Refining a minibinder against a glyoxalase family protein

The target is a glyoxalase/bleomycin resistance/dioxygenase family protein from the Terrabacteria group.

Target sequence: MRDHDDVGGSMFDSTRAFGSFAVPDTEVALDFYRNTLGLDVVPVPGMEGYGLIRIELGADRSILVYPKPDHEPAVFTVLNLVVDDIDAAVDELGRRGVAMLRYEGFDQDEKGIARGEGPMVAWFTDPAGNVIGLIQE

Starting binder sequence: SEELEKAIKEIQKKLRNGEKSEEKLEEYYKEAKKFSDEYKKMKKEDPLSKEVIEFWDALFEFLIDIIVFAEELKNQ

Predicted structure:
Amino acid sequence: MRDHDDVGGSMFDSTRAFGSFAVPDTEVALDFYRNTLGLDVVPVPGMEGYGLIRIELGADRSILVYPKPDHEPAVFTVLNLVVDDIDAAVDELGRRGVAMLRYEGFDQDEKGIARGEGPMVAWFTDPAGNVIGLIQE
Amino acid sequence: SEELEKAIKEIQKKLRNGEKSEEKLEEYYKEAKKFSDEYKKMKKEDPLSKEVIEFWDALFEFLIDIIVFAEELKNQ
């Protein structure tokens, strides 16, 4: 038995919401997110031939990554990753060929880590130029 | 082409307004494959033309509709 009123009684089912962002080539993106970042990346079921992939975030949450031939990266962060040790994460990413972004006039140390009273943060890009954040709470 | 984009939009209307069933889902996967094959031909000839970009945008929206349709069937 299905209850259509549950959908009509709530504007959104946030338990099934997902984020998304584009790249020009999801084969390149799949390699980066899976092999360089070590994230759980799988094709969307039934969509294997269309290049739609998702990054599994746990708790049945995911982010859709899709191809867009005319993709142009934004200047804002599309994904934030929480780490236990941002110094170790930045060093390991550097060994894997991923450099942290540096912003002129922004208070970042020599590794590109912004340190302060709150969370420590750093930023890098995927191969498409999308900005990814690292956060140590 | 405009004709292909119109065909996608017509099928999207059917999907959004029609009954949910496994038989219909299979039909939509089959339609998506036909459109995807045409997209690949267009992309090979001129990968970044306005026509290719607009057709992909339309096809992508249809693929999202199919994903949502499939998820709704799982919850029935």
């Amino acid at each position: 038995m299905r209850d259509h009123d549950d959908v009509g009684g709530s504007m959104f089912d946030s338990t099934r919401a997902f984020g998304s962002f584009a790249v020009p080539d999801t084969e390149v993106a799949l390699d980066f997110y899976r092999n360089t970042l070590g994230l759980d990346v799988v094709p969307v079921p039934g969509m294997e031939g269309y290049g739609l992939i998702r990054i599994e975030l746990g708790a049945d949450r995911s982010i859709l990554v899709y191809p867009k031939p005319d993709h142009e990266p934004a200047v804002f962060t599309v994904l934030n990753l929480v780490v236990d040790d941002i110094d170790a994460a930045v060093d390991e990413l550097g060994r894997r060929g991923v450099a942290m972004l540096r912003y002129e006039g922004f208070d970042q140390d020599e590794k590109g880590i912004a340190r302060g009273e709150g969370p420590m943060v750093a930023w890098f890009t995927d191969p498409a130029g999308n900005v990814i954040g690292l956060i140590q709470e | 082409s405009e004709e292909l984009e119109k065909a996608i939009k017509e099928i999207q209307k059917k999907l959004r307004n029609g009954e949910k069933s496994e038989e219909k889902l299979e039909e939509y996967y089959k339609e998506a494959k036909k459109f995807s094959d045409e997209y690949k031909k267009m992309k090979k000839e001129d990968p970044l033309s306005k026509e290719v970009i607009e057709f992909w945008d339309a096809l992508f929206e249809f693929l999202i509709d199919i994903i949502v349709f499939a998820e709704e069937l799982k919850n029935q």

All structures and effects here are computed rather than measured, with each effect judged by comparing predicted interfaces.

Trial 1 applies A32→V/N75→D/Q76→D to the starting binder, and predicted affinity falls. In helix 2, V32 rests against target Y50 as alanine did, but the hydrogen bond from the binder's K33 backbone to that tyrosine disappears. At the binder's tail, position 75 still only grazes target R16, and 76 stays free. The branched valine may fit less well, though the added negative charges could also matter. The starting sequence remains the working design.

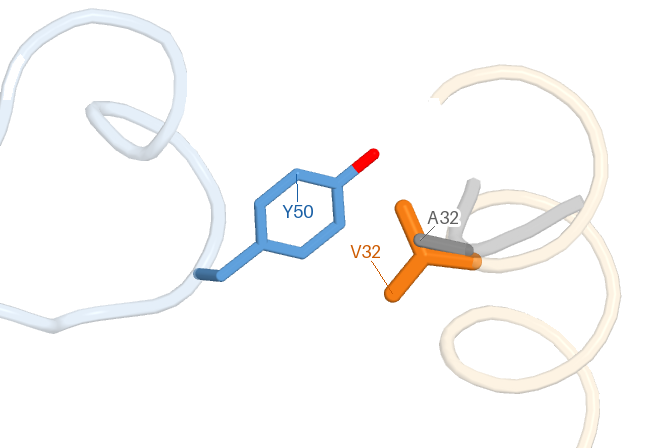
A32→V beside target Y50, with the old side chain in gray, the new one in orange and the target in blue. Dashes in these pictures mark polar contacts in a single prediction; the discussion ignores those that don't recur across predictions.

In trial 2, L48→I/W56→Y/L63→V makes the modelled interface deteriorate sharply, leaving no reliable placement for the binder. Beforehand, its loop residue L48 touches target P69, while in helix 3, W56 covers target P67 and P69 and hydrogen-bonds to the P67 backbone. Binder L63 lies against target M47, Y50 and L52. Tyrosine may fail to reproduce the tryptophan's bond, and valine may be too short to stand in for leucine.

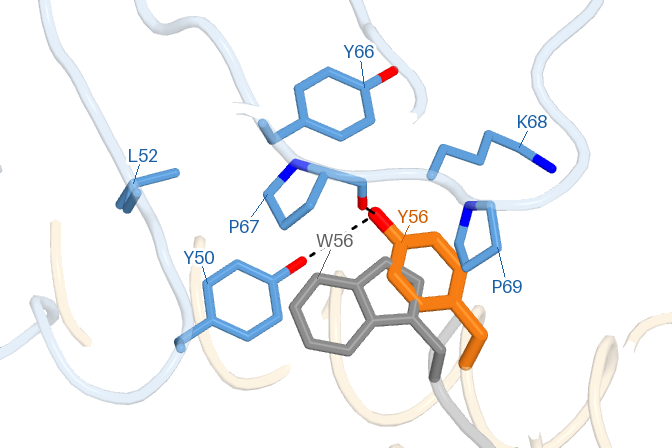
W56→Y with target Y50, L52 and Y66 through P69.

Trial 3 alters helix 2 with Y29→S/K33→V/S36→L, and the predicted effect is strongly negative. In the working design, Y29 leans on target G46, while K33 and S36 engage target Y50. The variant's position is too uncertain to reveal new contacts, but changing all three may undo the fit to this target loop.

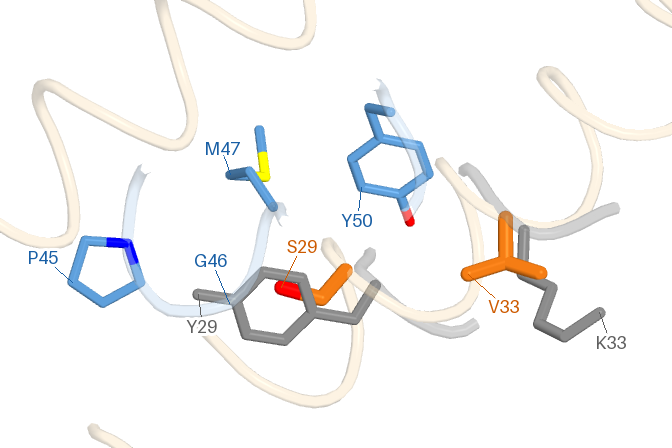
Y29→S and K33→V near target P45, G46, M47 and Y50.

Trial 4, Y39→H/K40→A/L48→R, is predicted to impair binding severely. Binder Y39 and K40 originally just brush target P69 and G49, respectively, and L48 offers P69 a nonpolar surface. No dependable complex emerges, and these modest contacts do not explain so large a loss.

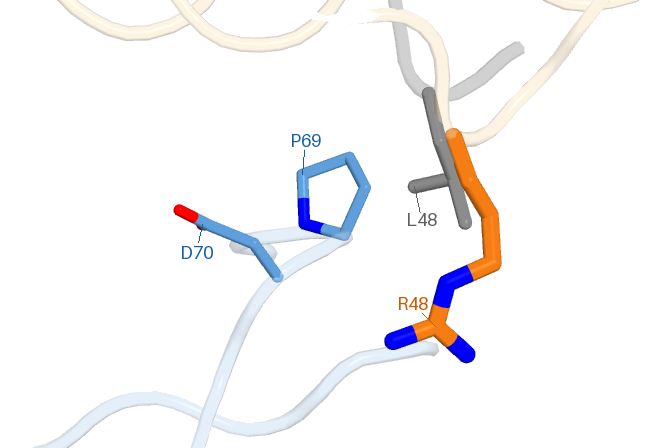
L48→R next to target P69 and D70.

With A32→V/F60→Y/L63→Y in trial 5, predicted affinity falls steeply, and the binder finds no well-defined position. Its F60, in helix 3, normally sits against target L52, L64 and Y66, adjoining the patch under binder L63. Both tyrosines bring hydroxyl groups to this largely nonpolar surface, and the one at 63 adds a rigid ring, so buried polarity and crowding are plausible causes.

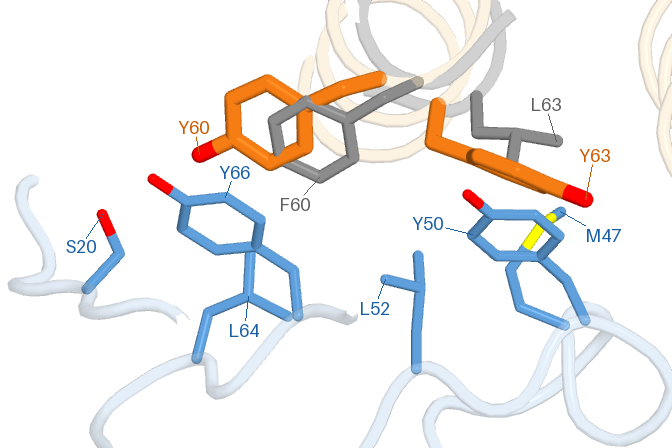
L63→Y and F60→Y among target S20, M47, Y50, L52, L64 and Y66.

Trial 6 introduces Y39→W/I53→N/Q76→D, and the modelled interface deteriorates badly. Of the original binder residues, only I53 in helix 3 has a firm contact, with target D70. Asparagine is more polar and less suited to a helix, while tryptophan adds bulk near target P69. Either could contribute, but the resulting structure is too uncertain to tell.

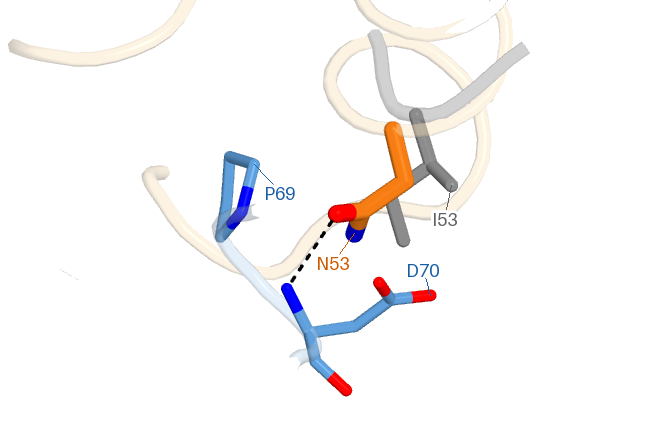
I53→N beside target P69 and D70.

Trial 7, I11→T/F60→L/L63→M, leaves predicted affinity essentially unchanged. Binder position 11, in helix 1, has no lasting target contact in either form. The flexible M63 retains target M47, Y50 and L52. The smaller L60 keeps only target Y66, but binder I64 now reaches target L64, and binder Y29 and K33 gain contacts with target M47 and Y50, respectively. Gains and losses may cancel, and the working design stays as it is.

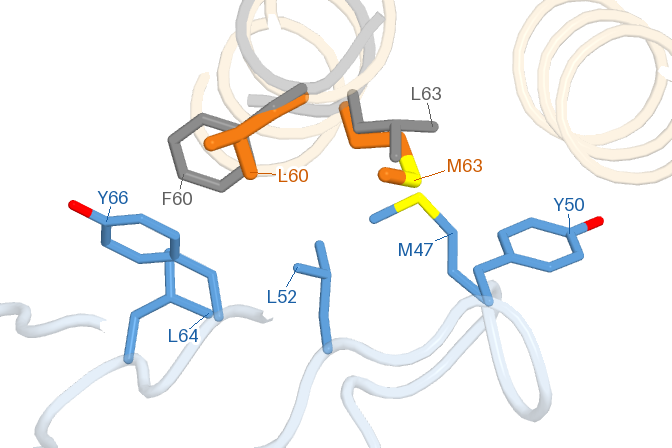
L63→M and F60→L with target M47, Y50, L52, L64 and Y66.

For Y29→K/W56→Y/F60→Y in trial 8, the predicted effect is very negative, with no trustworthy bound arrangement. The replacements alter the aromatic residues facing target G46, P67 and Y66. Tyrosines at binder positions 56 and 60 have each appeared in an earlier large loss, which casts suspicion on both without isolating either.

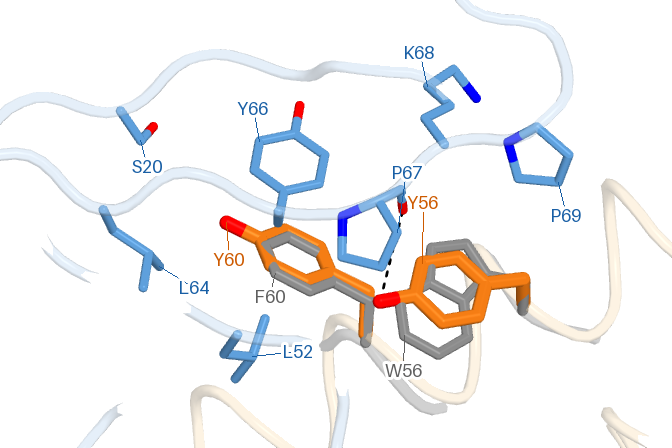
W56→Y and F60→Y with target S20, L52, L64 and Y66 through P69.

Trial 9 combines Y29→Q/L48→K/L63→M and is predicted to impair binding greatly. The binder can no longer be placed with confidence. Since M63 is tolerated in trial 7, a likelier cause is disturbing the contacts with target G46 and P69 together, although that is an inference from the old structure.

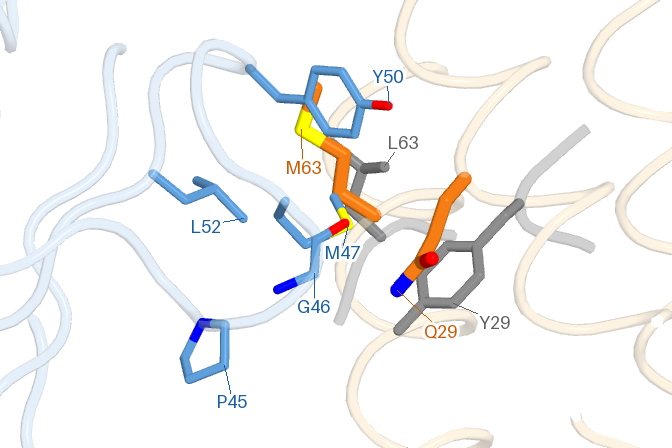
L63→M and Y29→Q near target P45, G46, M47, Y50 and L52.

Trial 10 introduces S36→Y/F60→L/E72→D, and the modelled interface improves. Binder Y36 keeps serine's contact with target Y50 and is long enough to hydrogen-bond to the target G49 backbone. As in trial 7, binder L60 retains target Y66 while binder I64 picks up target L64. Near the end of helix 3, D72 forms a salt bridge with target R16 that the longer glutamate did not make. The new polar contacts may account for the gain, but their shares cannot be separated. This variant becomes the working design.

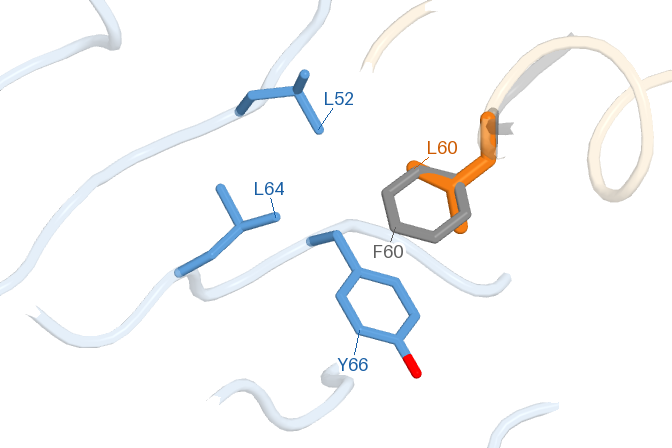
F60→L with target L52, L64 and Y66.

In trial 11, A32→R/Y39→F/D72→S has a negative predicted effect. Binder R32 reaches much farther than alanine, bonding to the target G46 backbone and lying along target M47 and Y50. However, binder Y29 loses target G46, binder K33 and Y36 lose their hydrogen bonds, and F39 no longer grazes target P69. Serine at 72 also gives up the salt bridge. The arginine's new contacts apparently do not repay these losses.

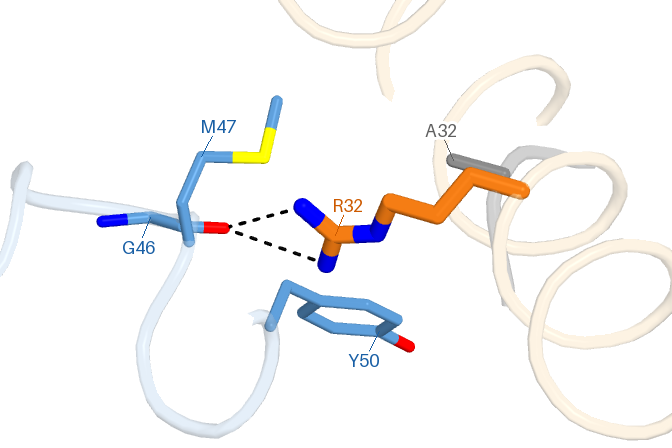
A32→R beside target G46, M47 and Y50.

Trial 12 makes L48→K/L63→M/D72→E, and the predicted effect is roughly neutral. Binder M63 again keeps leucine's partners, while K48 leaves target P69 and E72 only skims target R16. Binder K33 trades its hydrogen bond to target Y50 for simple packing. None of the lost contacts therefore seems indispensable, though methionine may be compensating. The working design is kept.

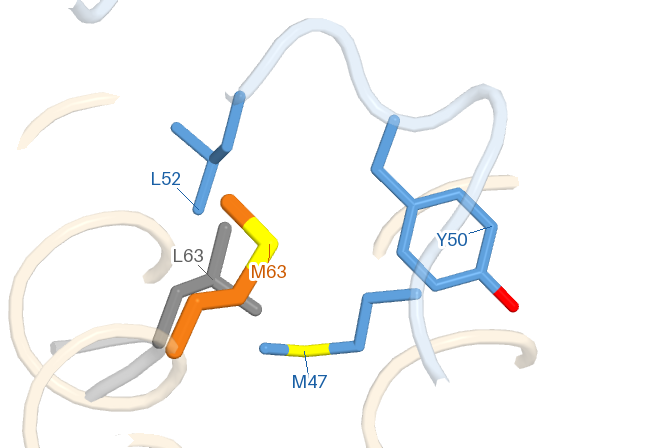
L63→M among target M47, Y50 and L52.

With Y29→R/E45→K/V52→A in trial 13, predicted affinity rises. Binder Y29 lay against target G46 and M47; arginine keeps G46 and hydrogen-bonds to its backbone, a natural role for a long donor facing an exposed loop. Binder positions 45 and 52 have no stable target contact before or after, so any contribution is probably indirect. Binder L48 gains target D70, while Y36 loses its bond to target G49 and I67 loses target M47. The arginine's bond is an appealing explanation, but an unproven one. All three replacements enter the working design.

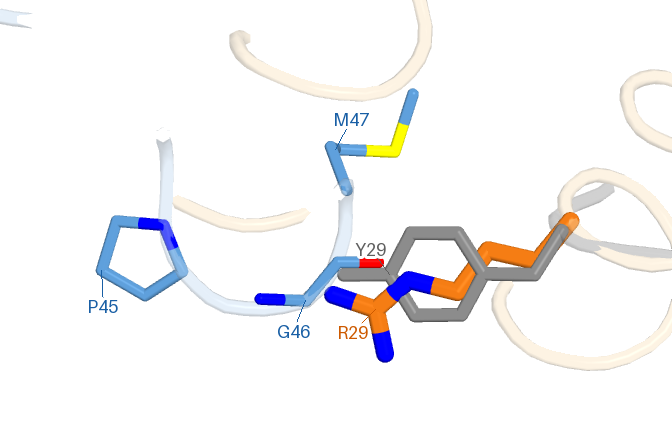
Y29→R near target P45, G46 and M47.

Trial 14, A32→V/D57→G/I64→V, is predicted to impair binding. Glycine removes the salt bridge from binder D57 to target K68 and may loosen helix 3, while the shorter V64 scarcely reaches target L64. Binder V32 sits more firmly on target Y50 and binder I53 gains target P69, but these additions seem insufficient to offset the losses.

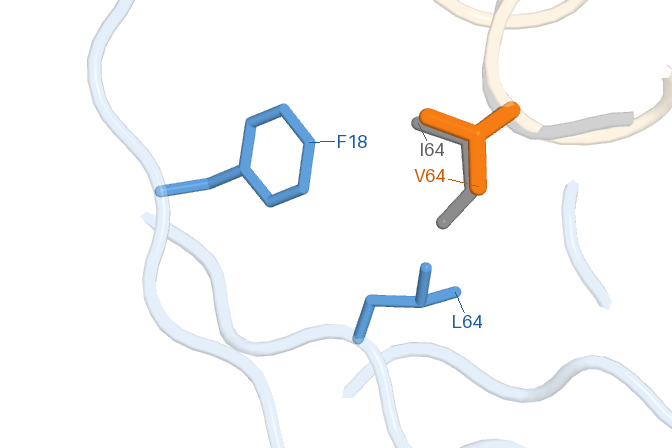
I64→V with target F18 and L64.

Trial 15 applies Y36→W/P47→W/L63→Y, and the modelled interface deteriorates drastically. Larger rings replace binder residues facing target Y50, P69 and the patch around M47, and no credible complex results. Crowding is a reasonable guess, particularly as tyrosine at 63 also accompanies the loss in trial 5.

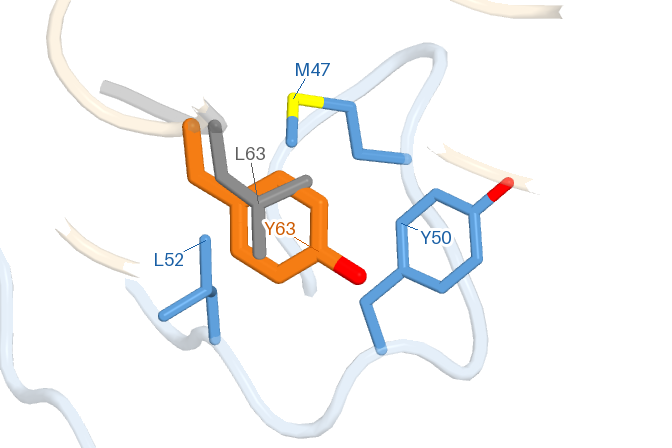
L63→Y beside target M47, Y50 and L52.

In trial 16, A32→L/L48→T/I67→F makes predicted affinity fall sharply. Binder I67 touched only target V44, whereas phenylalanine also reaches target F18 and R54. Meanwhile, binder T48 lets go of target P69 and D70, and L32 presses on target Y50 as the binder K33 hydrogen bond disappears. A wider contact at one position does not guarantee a better interface, and which replacement does the harm is unresolved.

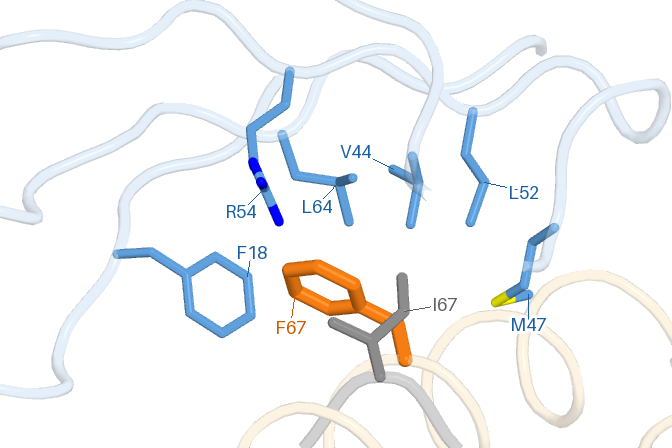
I67→F among target F18, V44, M47, L52, R54 and L64.

For trial 17, Y36→Q/P47→E/I64→K, the predicted effect is strongly negative. Binder Q36 keeps target Y50 and bonds to the G49 backbone, E47 makes firmer contact with target P69, and K64 touches target Y66 as well as L64. These contacts do not explain the result. Placing a lysine charge against a nonpolar patch, or losing the proline that stiffens the binder's loop, may carry a hidden cost.

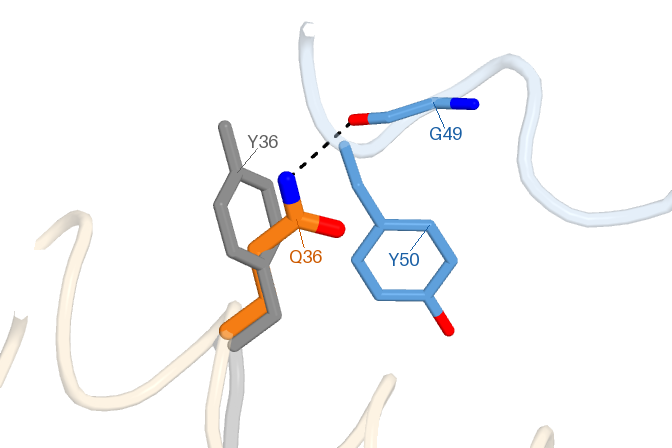
Y36→Q next to target G49 and Y50.

Trial 18 makes P47→L/L60→P/L63→V and is predicted to impair binding severely, leaving the bound position uncertain. Proline lacks the backbone hydrogen that a helix needs, so it probably distorts helix 3 where binder L60 met target Y66. Valine also shortens the side chain facing target M47, Y50 and L52, and the binder's loop again loses its proline.

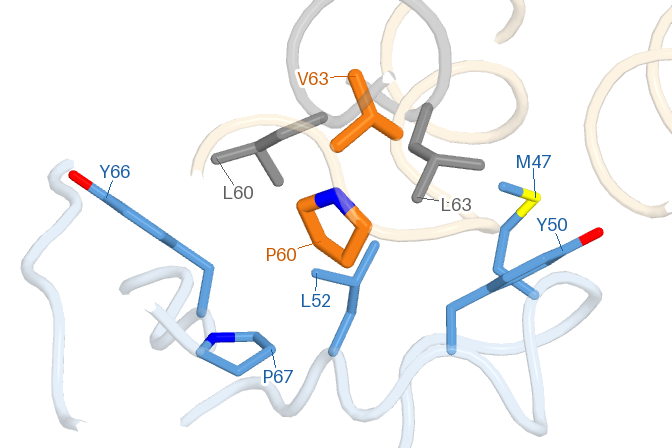
L63→V and L60→P, laid onto the working design's pose, with target M47, Y50, L52, Y66 and P67.

The best design overall is that of trial 13, which carries Y29→R/S36→Y/E45→K/V52→A/F60→L/E72→D. Its interface is modelled with confidence, and its predicted affinity is far above that of the starting binder.

Final binder sequence: SEELEKAIKEIQKKLRNGEKSEEKLEEYRKEAKKFYDEYKKMKKKDPLSKEAIEFWDALLEFLIDIIVFAEDLKNQ

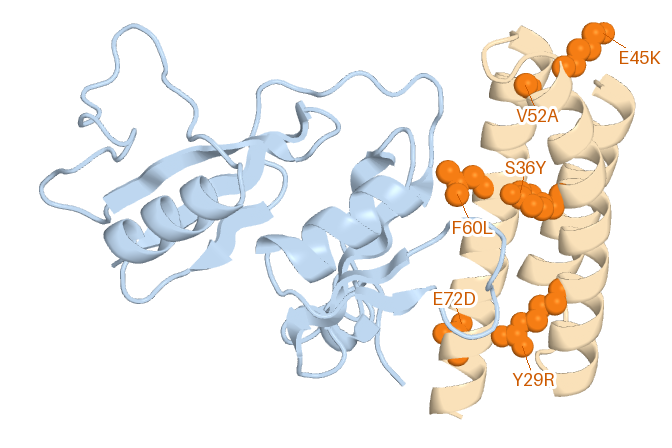
The whole final complex, with the target in pale blue, the binder in pale orange and the side chains that differ from the start as orange spheres.

The predictions favor a binder whose helix 3 presents medium-sized nonpolar side chains: L60 on target Y66, leucine or methionine at 63 on target M47, Y50 and L52, and I64, I66 and I67 on target L64, M47 and V44, respectively. Beside this patch, binder W56 bonds to the target P67 backbone and D57 pairs with target K68, while L48 and I53 cover the target's P69 and D70 loop. Along helix 2, the favored combination has a long hydrogen-bond donor at 29 for target G46, a small alanine at 32, and tyrosine at 36 against target Y50, which also bonds to the binder K33 backbone. Aspartate at 72 adds a salt bridge to target R16, though that contact appears dispensable.

The predictions disfavor combinations that enlarge binder position 32, put tyrosine at 56, 60 or 63, shorten 63 or 64 to valine, place a charge at 64, or bring glycine or proline into helix 3. Because every replacement comes with others, these are patterns across variants rather than proven effects of single residues. Together they point to an intact helix with a snug nonpolar face, bordered by polar groups that reach the target's loop backbones and charged side chains.